# Nanobody mutations against YxiS

The target is YxiS, from Bacillaceae.

Target sequence: MDHRSKEKEIIEKYQQDEKMMILAFAQWCINHDIDPVEVYSIAYPQQEENTLLKEAVASTVSKEESEEIPLSSLFAVFEIYGNEELAFALSEKVKSLK

Starting nanobody, numbered sequentially along the chain rather than by an antibody scheme: QVQLVESGGGSVQAGGSLRLSCAASGYISDFAIVGWFRQAPGKEREGVAALIVPLDMKYYADSVKGRFTVSLDNAKNTVYLQMNSLKPEDTALYYCAAAEEFSFRFFSEEPYDYWGQGTQVTVSA

Structure prediction before any mutation:
Amino acid sequence: MDHRSKEKEIIEKYQQDEKMMILAFAQWCINHDIDPVEVYSIAYPQQEENTLLKEAVASTVSKEESEEIPLSSLFAVFEIYGNEELAFALSEKVKSLK
Amino acid sequence: QVQLVESGGGSVQAGGSLRLSCAASGYISDFAIVGWFRQAPGKEREGVAALIVPLDMKYYADSVKGRFTVSLDNAKNTVYLQMNSLKPEDTALYYCAAAEEFSFRFFSEEPYDYWGQGTQVTVSA
């Protein structure tokens, strides 16, 4: 396996994992009556549009249809993929709702 | 090459239950998605349930919501489809499928790399 093929494979896996992380984030927000677009924009205020977030939101189901996603599991996923900005934005949003 | 084998099909009267199993020759934890599809006579194959494996997130087609449950048993390396309150319109050949890469189109056939041979479910009135 040449070095360039391995690099491409690794990059593609990270992009695929980001899709799953964003889906979990979006569904958790829907389950708690939180707008995932709003929280995402707090985490990344310089970004105008996120195609992955749009696709993830379109793939969510209502909170009545979704199984519970533990918040701790979502933060563990953020930690694995190194998404500190989204984790912080979400934690601040959760605190503001108490 | 990964092989998927479904089992648990059979005949049941309306209102009954069946549990389908999907066993894999490789580790199911290595897949991004495991999906259940079905094909009734004269119809196109349709997705009915999907499991996003690393997240244990589950999705269902409207026609089966509240009646079907997908689950994973990592110790047995098996994905299940529990089918309750079965109706004659659930009669179909049921397939499990697995995708190595995640796609938001998890009810479409295109993302799935491996397919089983199918197991017949027949629901009589």
């Amino acid at each position: 396996m040449d070095h360039r093929s391995k690099e491409k494979e690794i990059i593609e896996k990270y992009q695929q994992d980001e899709k799953m992380m964003i889906l979990a984030f979006a569904q958790w927000c829907i389950n708690h009556d939180i707008d995932p677009v709003e929280v995402y924009s707090i985490a990344y205020p310089q970004q105008e549009e996120n195609t992955l977030l749009k696709e993830a939101v379109a793939s969510t189901v209502s909170k009545e249809e979704s199984e519970e996603i533990p918040l701790s599991s979502l933060f563990a996923v953020f930690e694995i993929y190194g998404n500190e900005e989204l984790a912080f934005a979400l934690s601040e949003k959760v605190k503001s709702l108490k | 090459q990964v092989q998927l084998v479904e089992s648990g099909g059979g005949s049941v009267q309306a209102g009954g239950s069946l549990r389908l199993s999907c066993a894999a020759s490789g580790y199911i934890s290595d897949f991004a998605i495991v999906g259940w599809f079905r094909q009734a006579p004269g119809k196109e194959r349709e997705g009915v349930a999907a499991l996003i494996v690393p997240l244990d997130m589950k999705y269902y087609a409207d026609s089966v919501k509240g009646r079907f449950t997908v689950s994973l048993d990592n110790a047995k390396n098996t994905v299940y489809l529990q089918m309750n309150s079965l109706k004659p319109e659930d009669t179909a050949l049921y397939y499990c499928a697995a995708a190595e890469e995640f796609s938001f189109r998890f009810f479409s056939e295109e993302p799935y790399d491996y397919w089983g041979q199918g197991t017949q479910v027949t629901v009589s009135a």

All structures and binding effects described here are computed, not measured.

## F102→H and F104→L

The first candidate changes two CDR3 phenylalanines: F102, which rests on target K19, M20 and L23, and F104, which meets target K19, E55 and A56. It is far less likely to bind than the starting design, by the model, and has no reliable pose. Lost hydrophobic surface is a plausible cause.

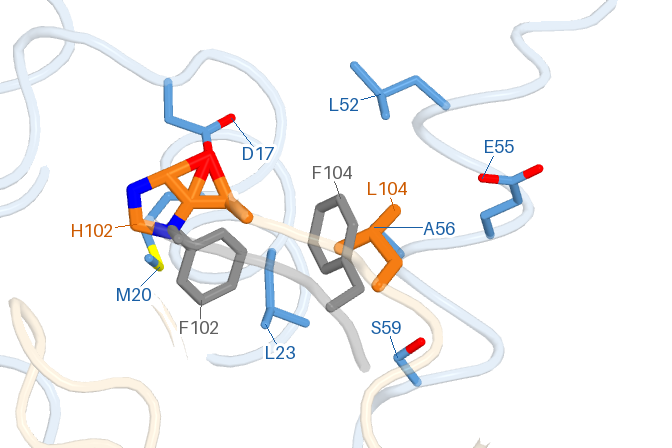
F102→H and F104→L, with old side chains in gray, new ones in orange and target residues, including M20, L23 and E55, in blue. Only one of the repeated predictions is pictured each time, with dashes for its possible hydrogen bonds; the description keeps to bonds found in a majority of the models.

## F102→Y and F104→Y

The same two rings, which share target K19, become tyrosines. The calculation strongly disfavors the pair and cannot place the binder with confidence. Since both remain aromatic, at least one site probably accommodates a hydroxyl poorly.

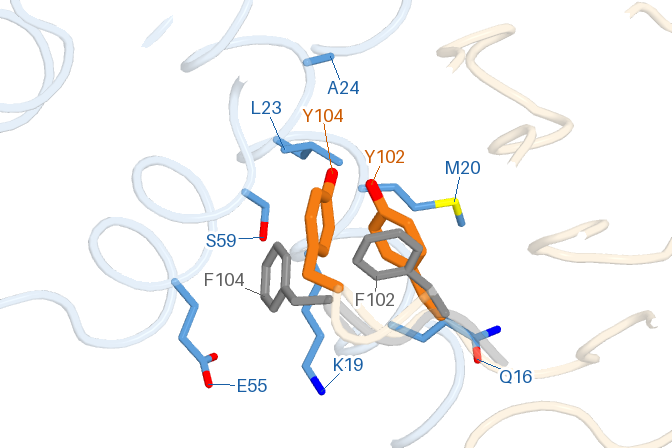
F102→Y and F104→Y, overlaid on the earlier pose near target K19, M20, L23 and E55.

## K58→R and F102→Q

K58 in CDR2 forms a salt bridge with target E67, while binder F102 covers target K19, M20 and L23. With both replaced, the modelled interaction gets weaker. R58 keeps the charge but finds no stable partner, and Q102 retains only target M20 and L23. Either loss could be responsible.

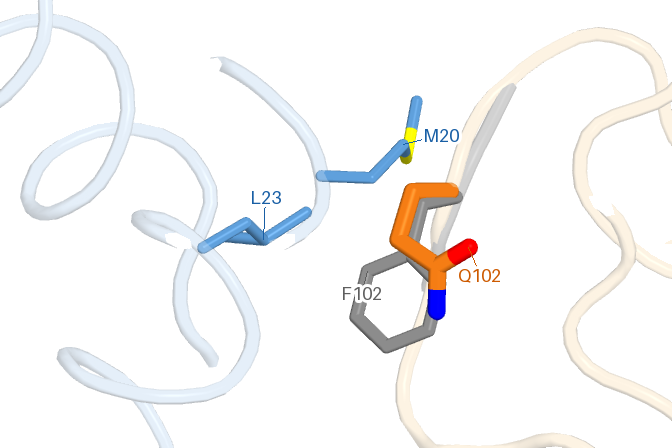
F102→Q beside target M20 and L23, with the old binder overlaid on the new pose.

## L55→E and K58→R

This candidate puts an acid at CDR2 L55, which touches target M20 and A24, and swaps the lysine paired with target E67 for arginine. It underperforms badly in silico, leaving the starting design as the incumbent. No dependable pose emerges, perhaps because a charge is costly to bury against nonpolar residues.

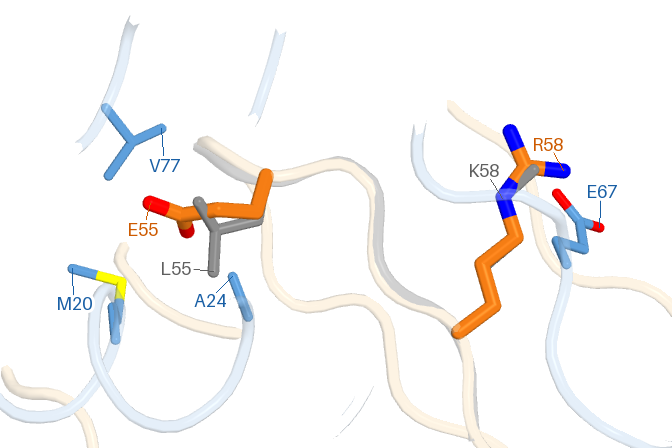
L55→E and K58→R, overlaid on the earlier pose near target M20, A24, E67 and V77.

## D56→L

D56 in CDR2 has no persistent contact with the target. Leucine here is predicted to boost binding, and the candidate becomes the incumbent. L56 makes no lasting contact either, while binder L55 leaves target M20 and binder M57 leaves target Q27. The contacts do not explain the gain.

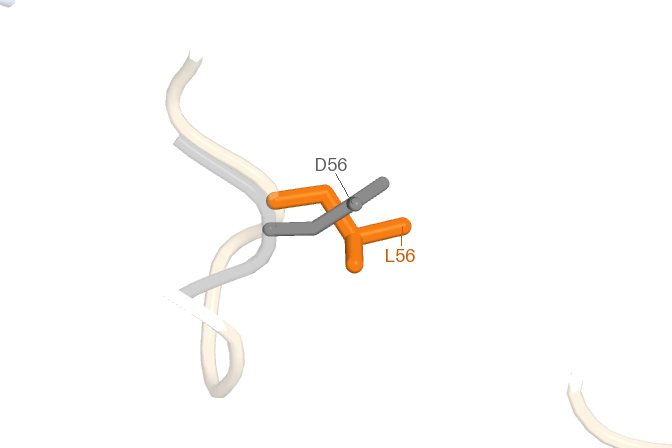
D56→L, with no target residue near enough to draw.

## F104→I and F106→Y

In CDR3, F104 lies against target K19, E55 and A56, and F106 grazes target L23 and S59. Mutating both makes the modelled interaction much weaker. I104 exchanges target K19 for L23 and S59, and Y106 hydrogen-bonds to the backbone of target S59. This candidate alone cannot apportion the damage.

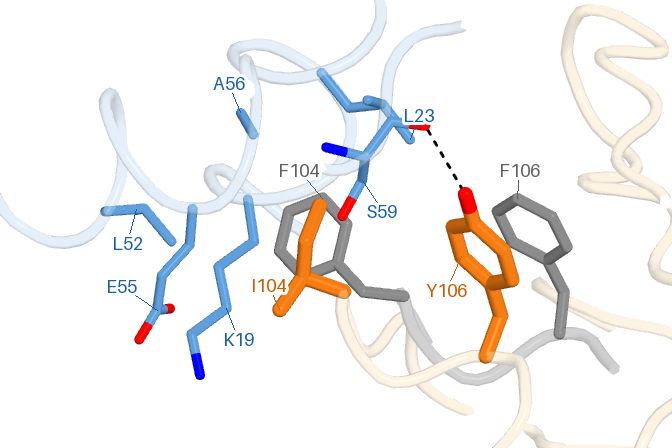
F104→I and F106→Y among target K19, L23, E55, A56 and S59.

## F106→Y

Binder F106, in light contact with target L23 and S59, now changes alone. The calculation disfavors it. Y106 packs against target S59 and hydrogen-bonds to its backbone, but that bond may not repay the cost of stripping water from the hydroxyl.

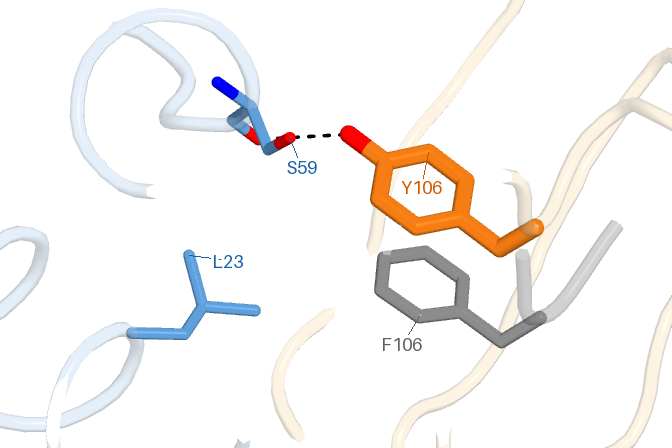
F106→Y next to target L23 and S59.

## F102→I

Isoleucine replaces the CDR3 ring that covers target K19, M20 and L23. The candidate underperforms the incumbent in silico. I102 gains packing and a backbone hydrogen bond with target Q16 but loses L23. The pose shifts, rearranging CDR2 contacts and costing binder K58 its packing on target E67. Hydrophobicity alone seems insufficient here, and the ring's shape may help seat the binder.

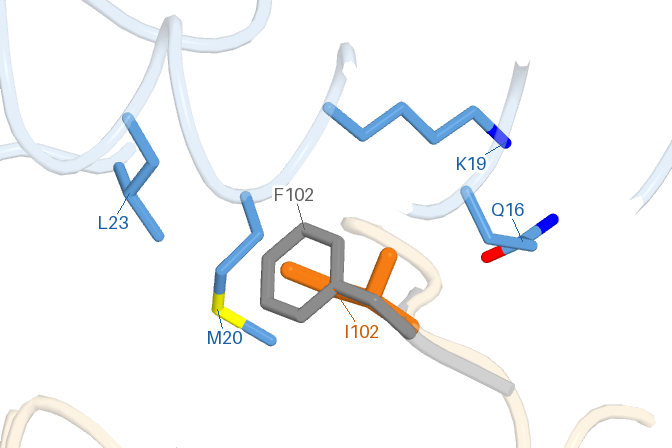
F102→I with target Q16, K19, M20 and L23.

## D30→S and L56→D

Neither D30 in CDR1 nor L56 in CDR2 steadily touches the target. Changing the first to serine and reverting the second is predicted to diminish binding. Neither new residue engages. Binder L55 and M57 regain target M20 and Q27, respectively, while binder Y59 loses a hydrogen bond to Q27. This fits an indirect benefit of L56, although D30→S may contribute.

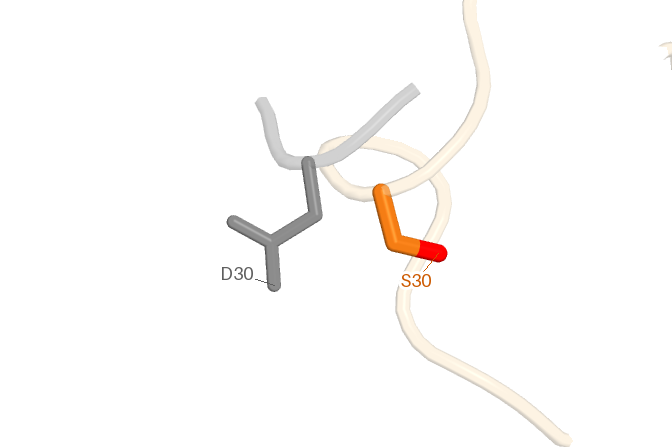
D30→S, with no target residue within drawing range.

## I52→V and F102→N

I52 in CDR2 touches target M20, which binder F102 also covers along with target K19 and L23. With both side chains shortened, the candidate is much less likely to bind, by the model. Its placement is uncertain, plausibly because too little nonpolar surface remains around target M20.

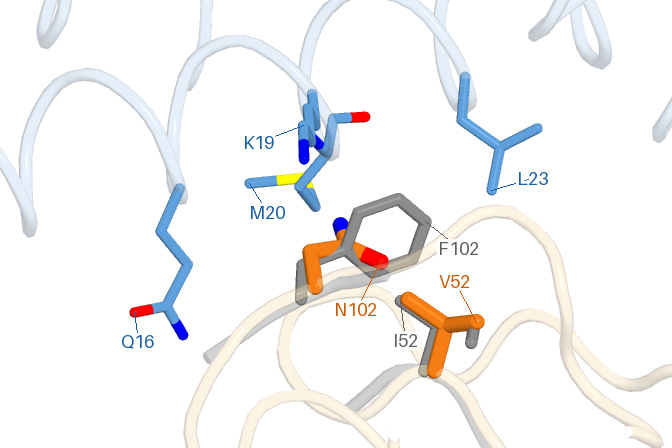
I52→V and F102→N near target Q16, K19, M20 and L23.

## F104→I

Binder F104, the neighbor of target K19, E55 and A56, is mutated by itself. The modelled interaction weakens, so the incumbent still carries only D56→L. I104 contacts target L23, E55 and S59, which apparently does not make up for leaving K19 and A56 in this background.

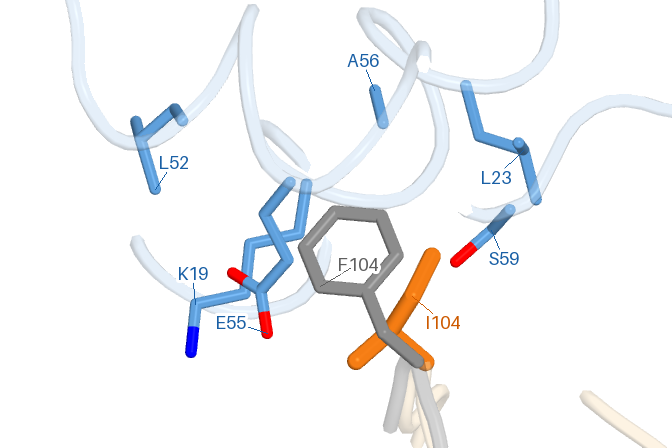
F104→I among target K19, L23, E55, A56 and S59.

## P54→V and F104→I

The same replacement of the ring on target K19, E55 and A56 is combined with valine at CDR2 P54, which touches target M20. The pair outperforms the incumbent in silico, and both mutations are kept. V54 stays on M20, and I104 again meets target L23, E55 and S59. Binder F102 gains target Q16, while binder M57 loses L23. Because F104→I alone is unfavorable, valine makes the difference, possibly by relaxing the backbone constraint of proline.

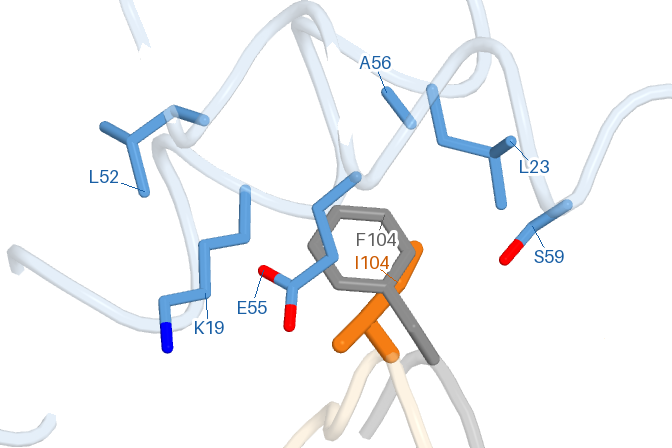
F104→I in the V54 candidate, with target K19, L23, E55 and S59.

## L55→K and F102→L

In the incumbent, binder L55 sits against target S73, L74 and V77, and binder F102 spans target Q16, K19, M20 and L23. The two mutations are predicted to diminish binding sharply. No trustworthy pose results. A charge on a largely nonpolar patch and the loss of the ring are both credible causes.

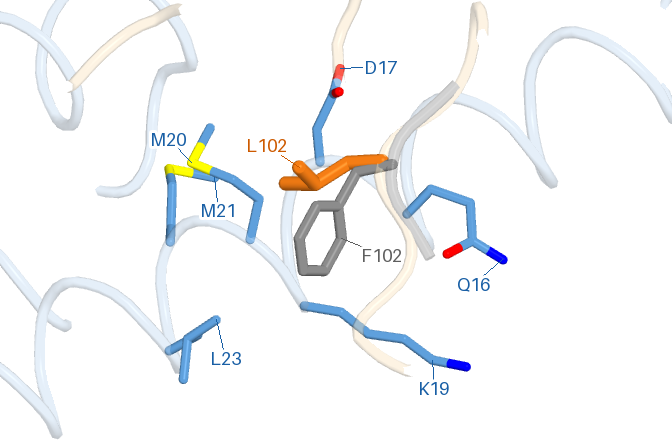
F102→L, overlaid on the earlier pose near target Q16, K19, M20 and L23.

## E100→A and I104→F

E100 in CDR3 has no stable partner, whereas binder I104 touches target L23, E55 and S59. The calculation strongly disfavors this pair of mutations. A100 brushes target K13, and F104 adds target K19, L52 and A56. However, the pose moves: binder L55 loses target S73, and binder Y59 loses target L23 and its hydrogen bond to Q27. Broader local packing may come at the expense of CDR2.

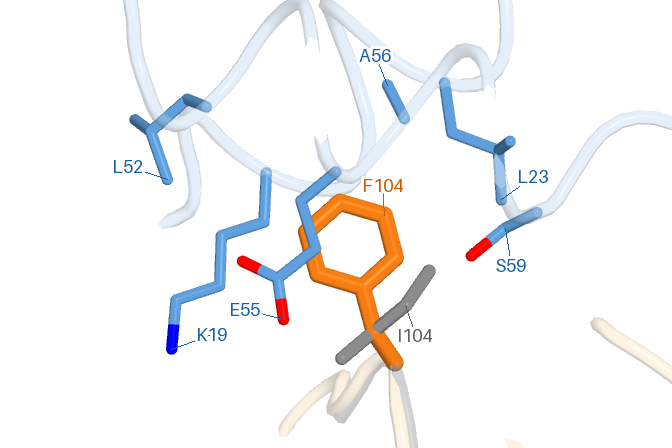
I104→F near target K19, L23, L52 and E55, with the old binder overlaid on the new pose.

## V54→P and R105→E

Binder V54, on target M20, reverts to proline, and CDR3 R105, which lacks a steady contact, reverses its charge. The modelled interaction becomes far weaker. P54 still touches M20 and E105 remains unengaged, but binder F102 loses target Q16 and binder M57 regains target L23. The reversion probably undoes the benefit of valine, and added negative charge may also suit this acidic target poorly.

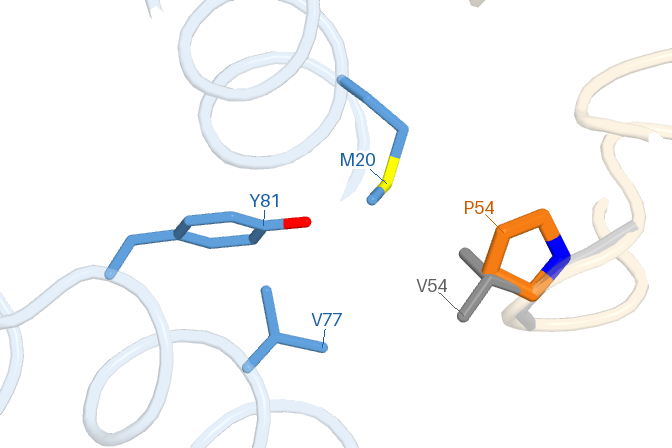
V54→P with target M20, V77 and Y81.

## F106→Y alongside V54 and I104

Binder F106 still only skims target L23 and S59 when tyrosine is tested in this background. The candidate underperforms by a wide margin in silico. Y106 again hydrogen-bonds to the backbone of target S59, reinforcing the inference that the hydroxyl costs more than it returns.

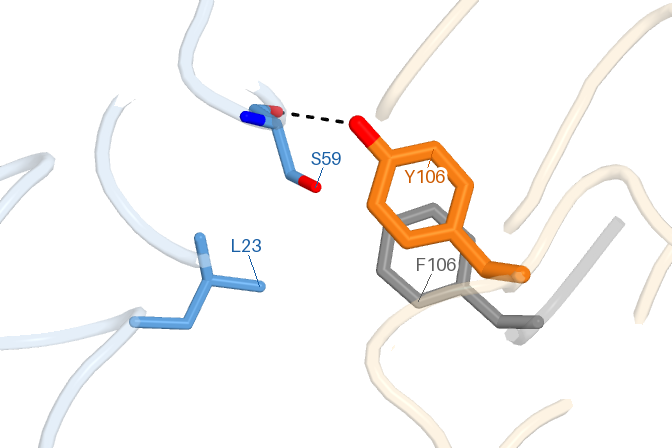
F106→Y beside target L23 and S59.

## E101→M and F107→L

In CDR3, E101 just reaches target K13, and F107 has no consistent contact. The double mutant is more likely to bind, by the model, and becomes the incumbent. M101 lies along target E12, K13 and Q16, L107 stays unengaged, and binder F106 settles onto target L23. Methionine may suit the aliphatic stems of those polar residues, but neither mutation is tested alone.

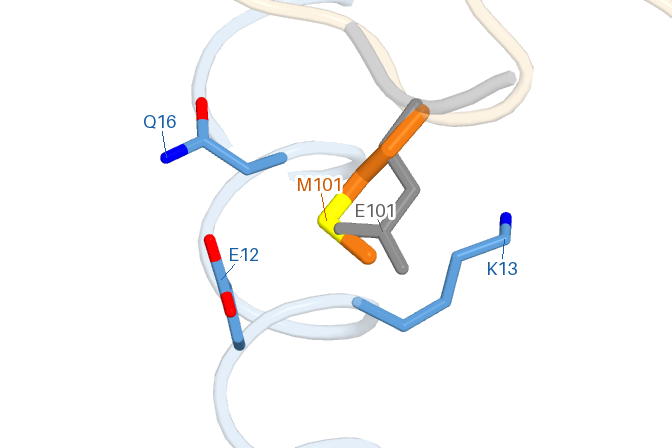
E101→M with target E12, K13 and Q16.

## F106→Y and Y112→Q

Binder F106 now rests on target L23 and S59, while Y112 in CDR3 makes no sustained contact. Mutating both is predicted to diminish binding greatly, and the pose is unresolved. The result agrees with the other Y106 candidates, although losing Y112 could also disturb the loop.

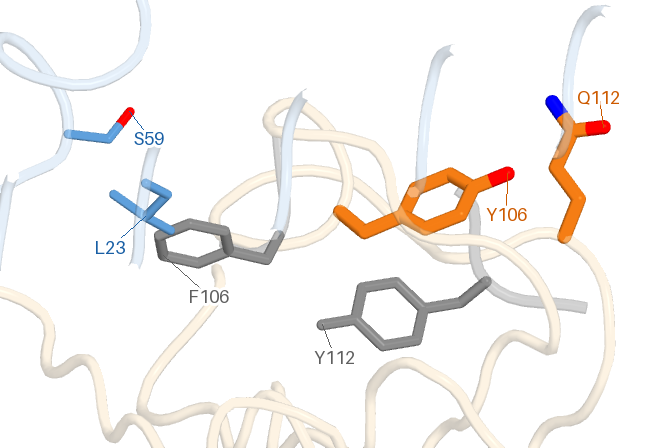
F106→Y and Y112→Q, overlaid on the earlier pose near target L23 and S59.

## L55→R and F106→L

Arginine replaces the binder leucine on target S73, L74 and V77, and leucine replaces the ring on target L23 and S59. The calculation heavily disfavors the candidate and yields no convincing pose. As with glutamate and lysine, charge at binder position 55 is a likely liability, though each comes with a second mutation.

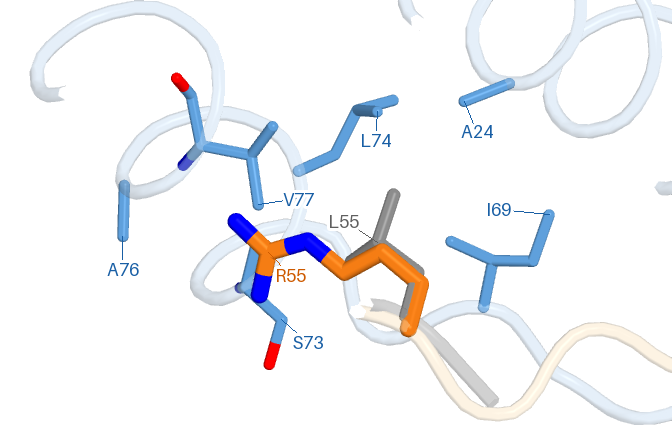
L55→R, overlaid on the earlier pose near target I69, S73, L74 and V77.

## P54→V, D56→L, E101→M, F104→I and F107→L combined

The best design overall carries these five mutations. It far outperforms the starting nanobody in silico, and its interface is predicted with confidence.

Final sequence: QVQLVESGGGSVQAGGSLRLSCAASGYISDFAIVGWFRQAPGKEREGVAALIVVLLMKYYADSVKGRFTVSLDNAKNTVYLQMNSLKPEDTALYYCAAAEMFSIRFLSEEPYDYWGQGTQVTVSA

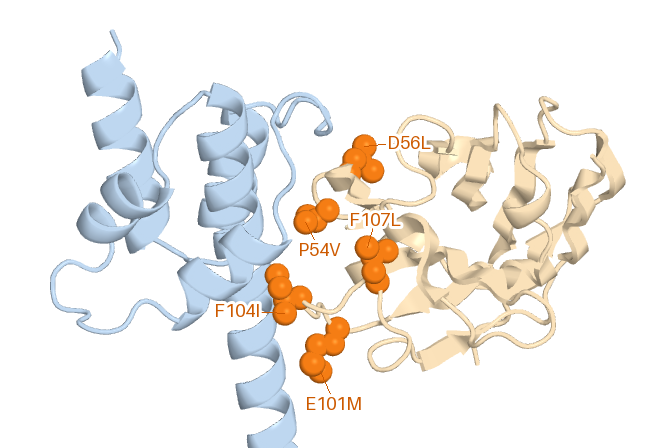
The whole final complex, with the target in pale blue, the binder in pale orange and the mutated side chains as orange spheres.

The predictions favor a mostly hydrophobic binder surface laid across the target's helices. In CDR3, this means M101 along target E12, K13 and Q16, a phenylalanine at 102 over target Q16, K19, M20 and L23, and another at 106 on target L23 and S59. Binder I104, on target L23, E55 and S59, is favored when accompanied by V54.

In CDR2, they favor nonpolar side chains: V54 on target M20, L55 on target S73, L74 and V77, and M57 on target A24 and I69, with binder L56 helping without direct contact. Polar links complete the modelled interface: binder Y59 hydrogen-bonds to target Q27 while touching L23 and V61, and binder K58 and framework K65 form salt bridges with target E67 and E65, respectively.

The predictions argue against replacing binder F102, against tyrosine at 106 and, less conclusively, against charge at 55. They also caution against judging a mutation by an added hydrogen bond or contact, particularly when the pose shifts.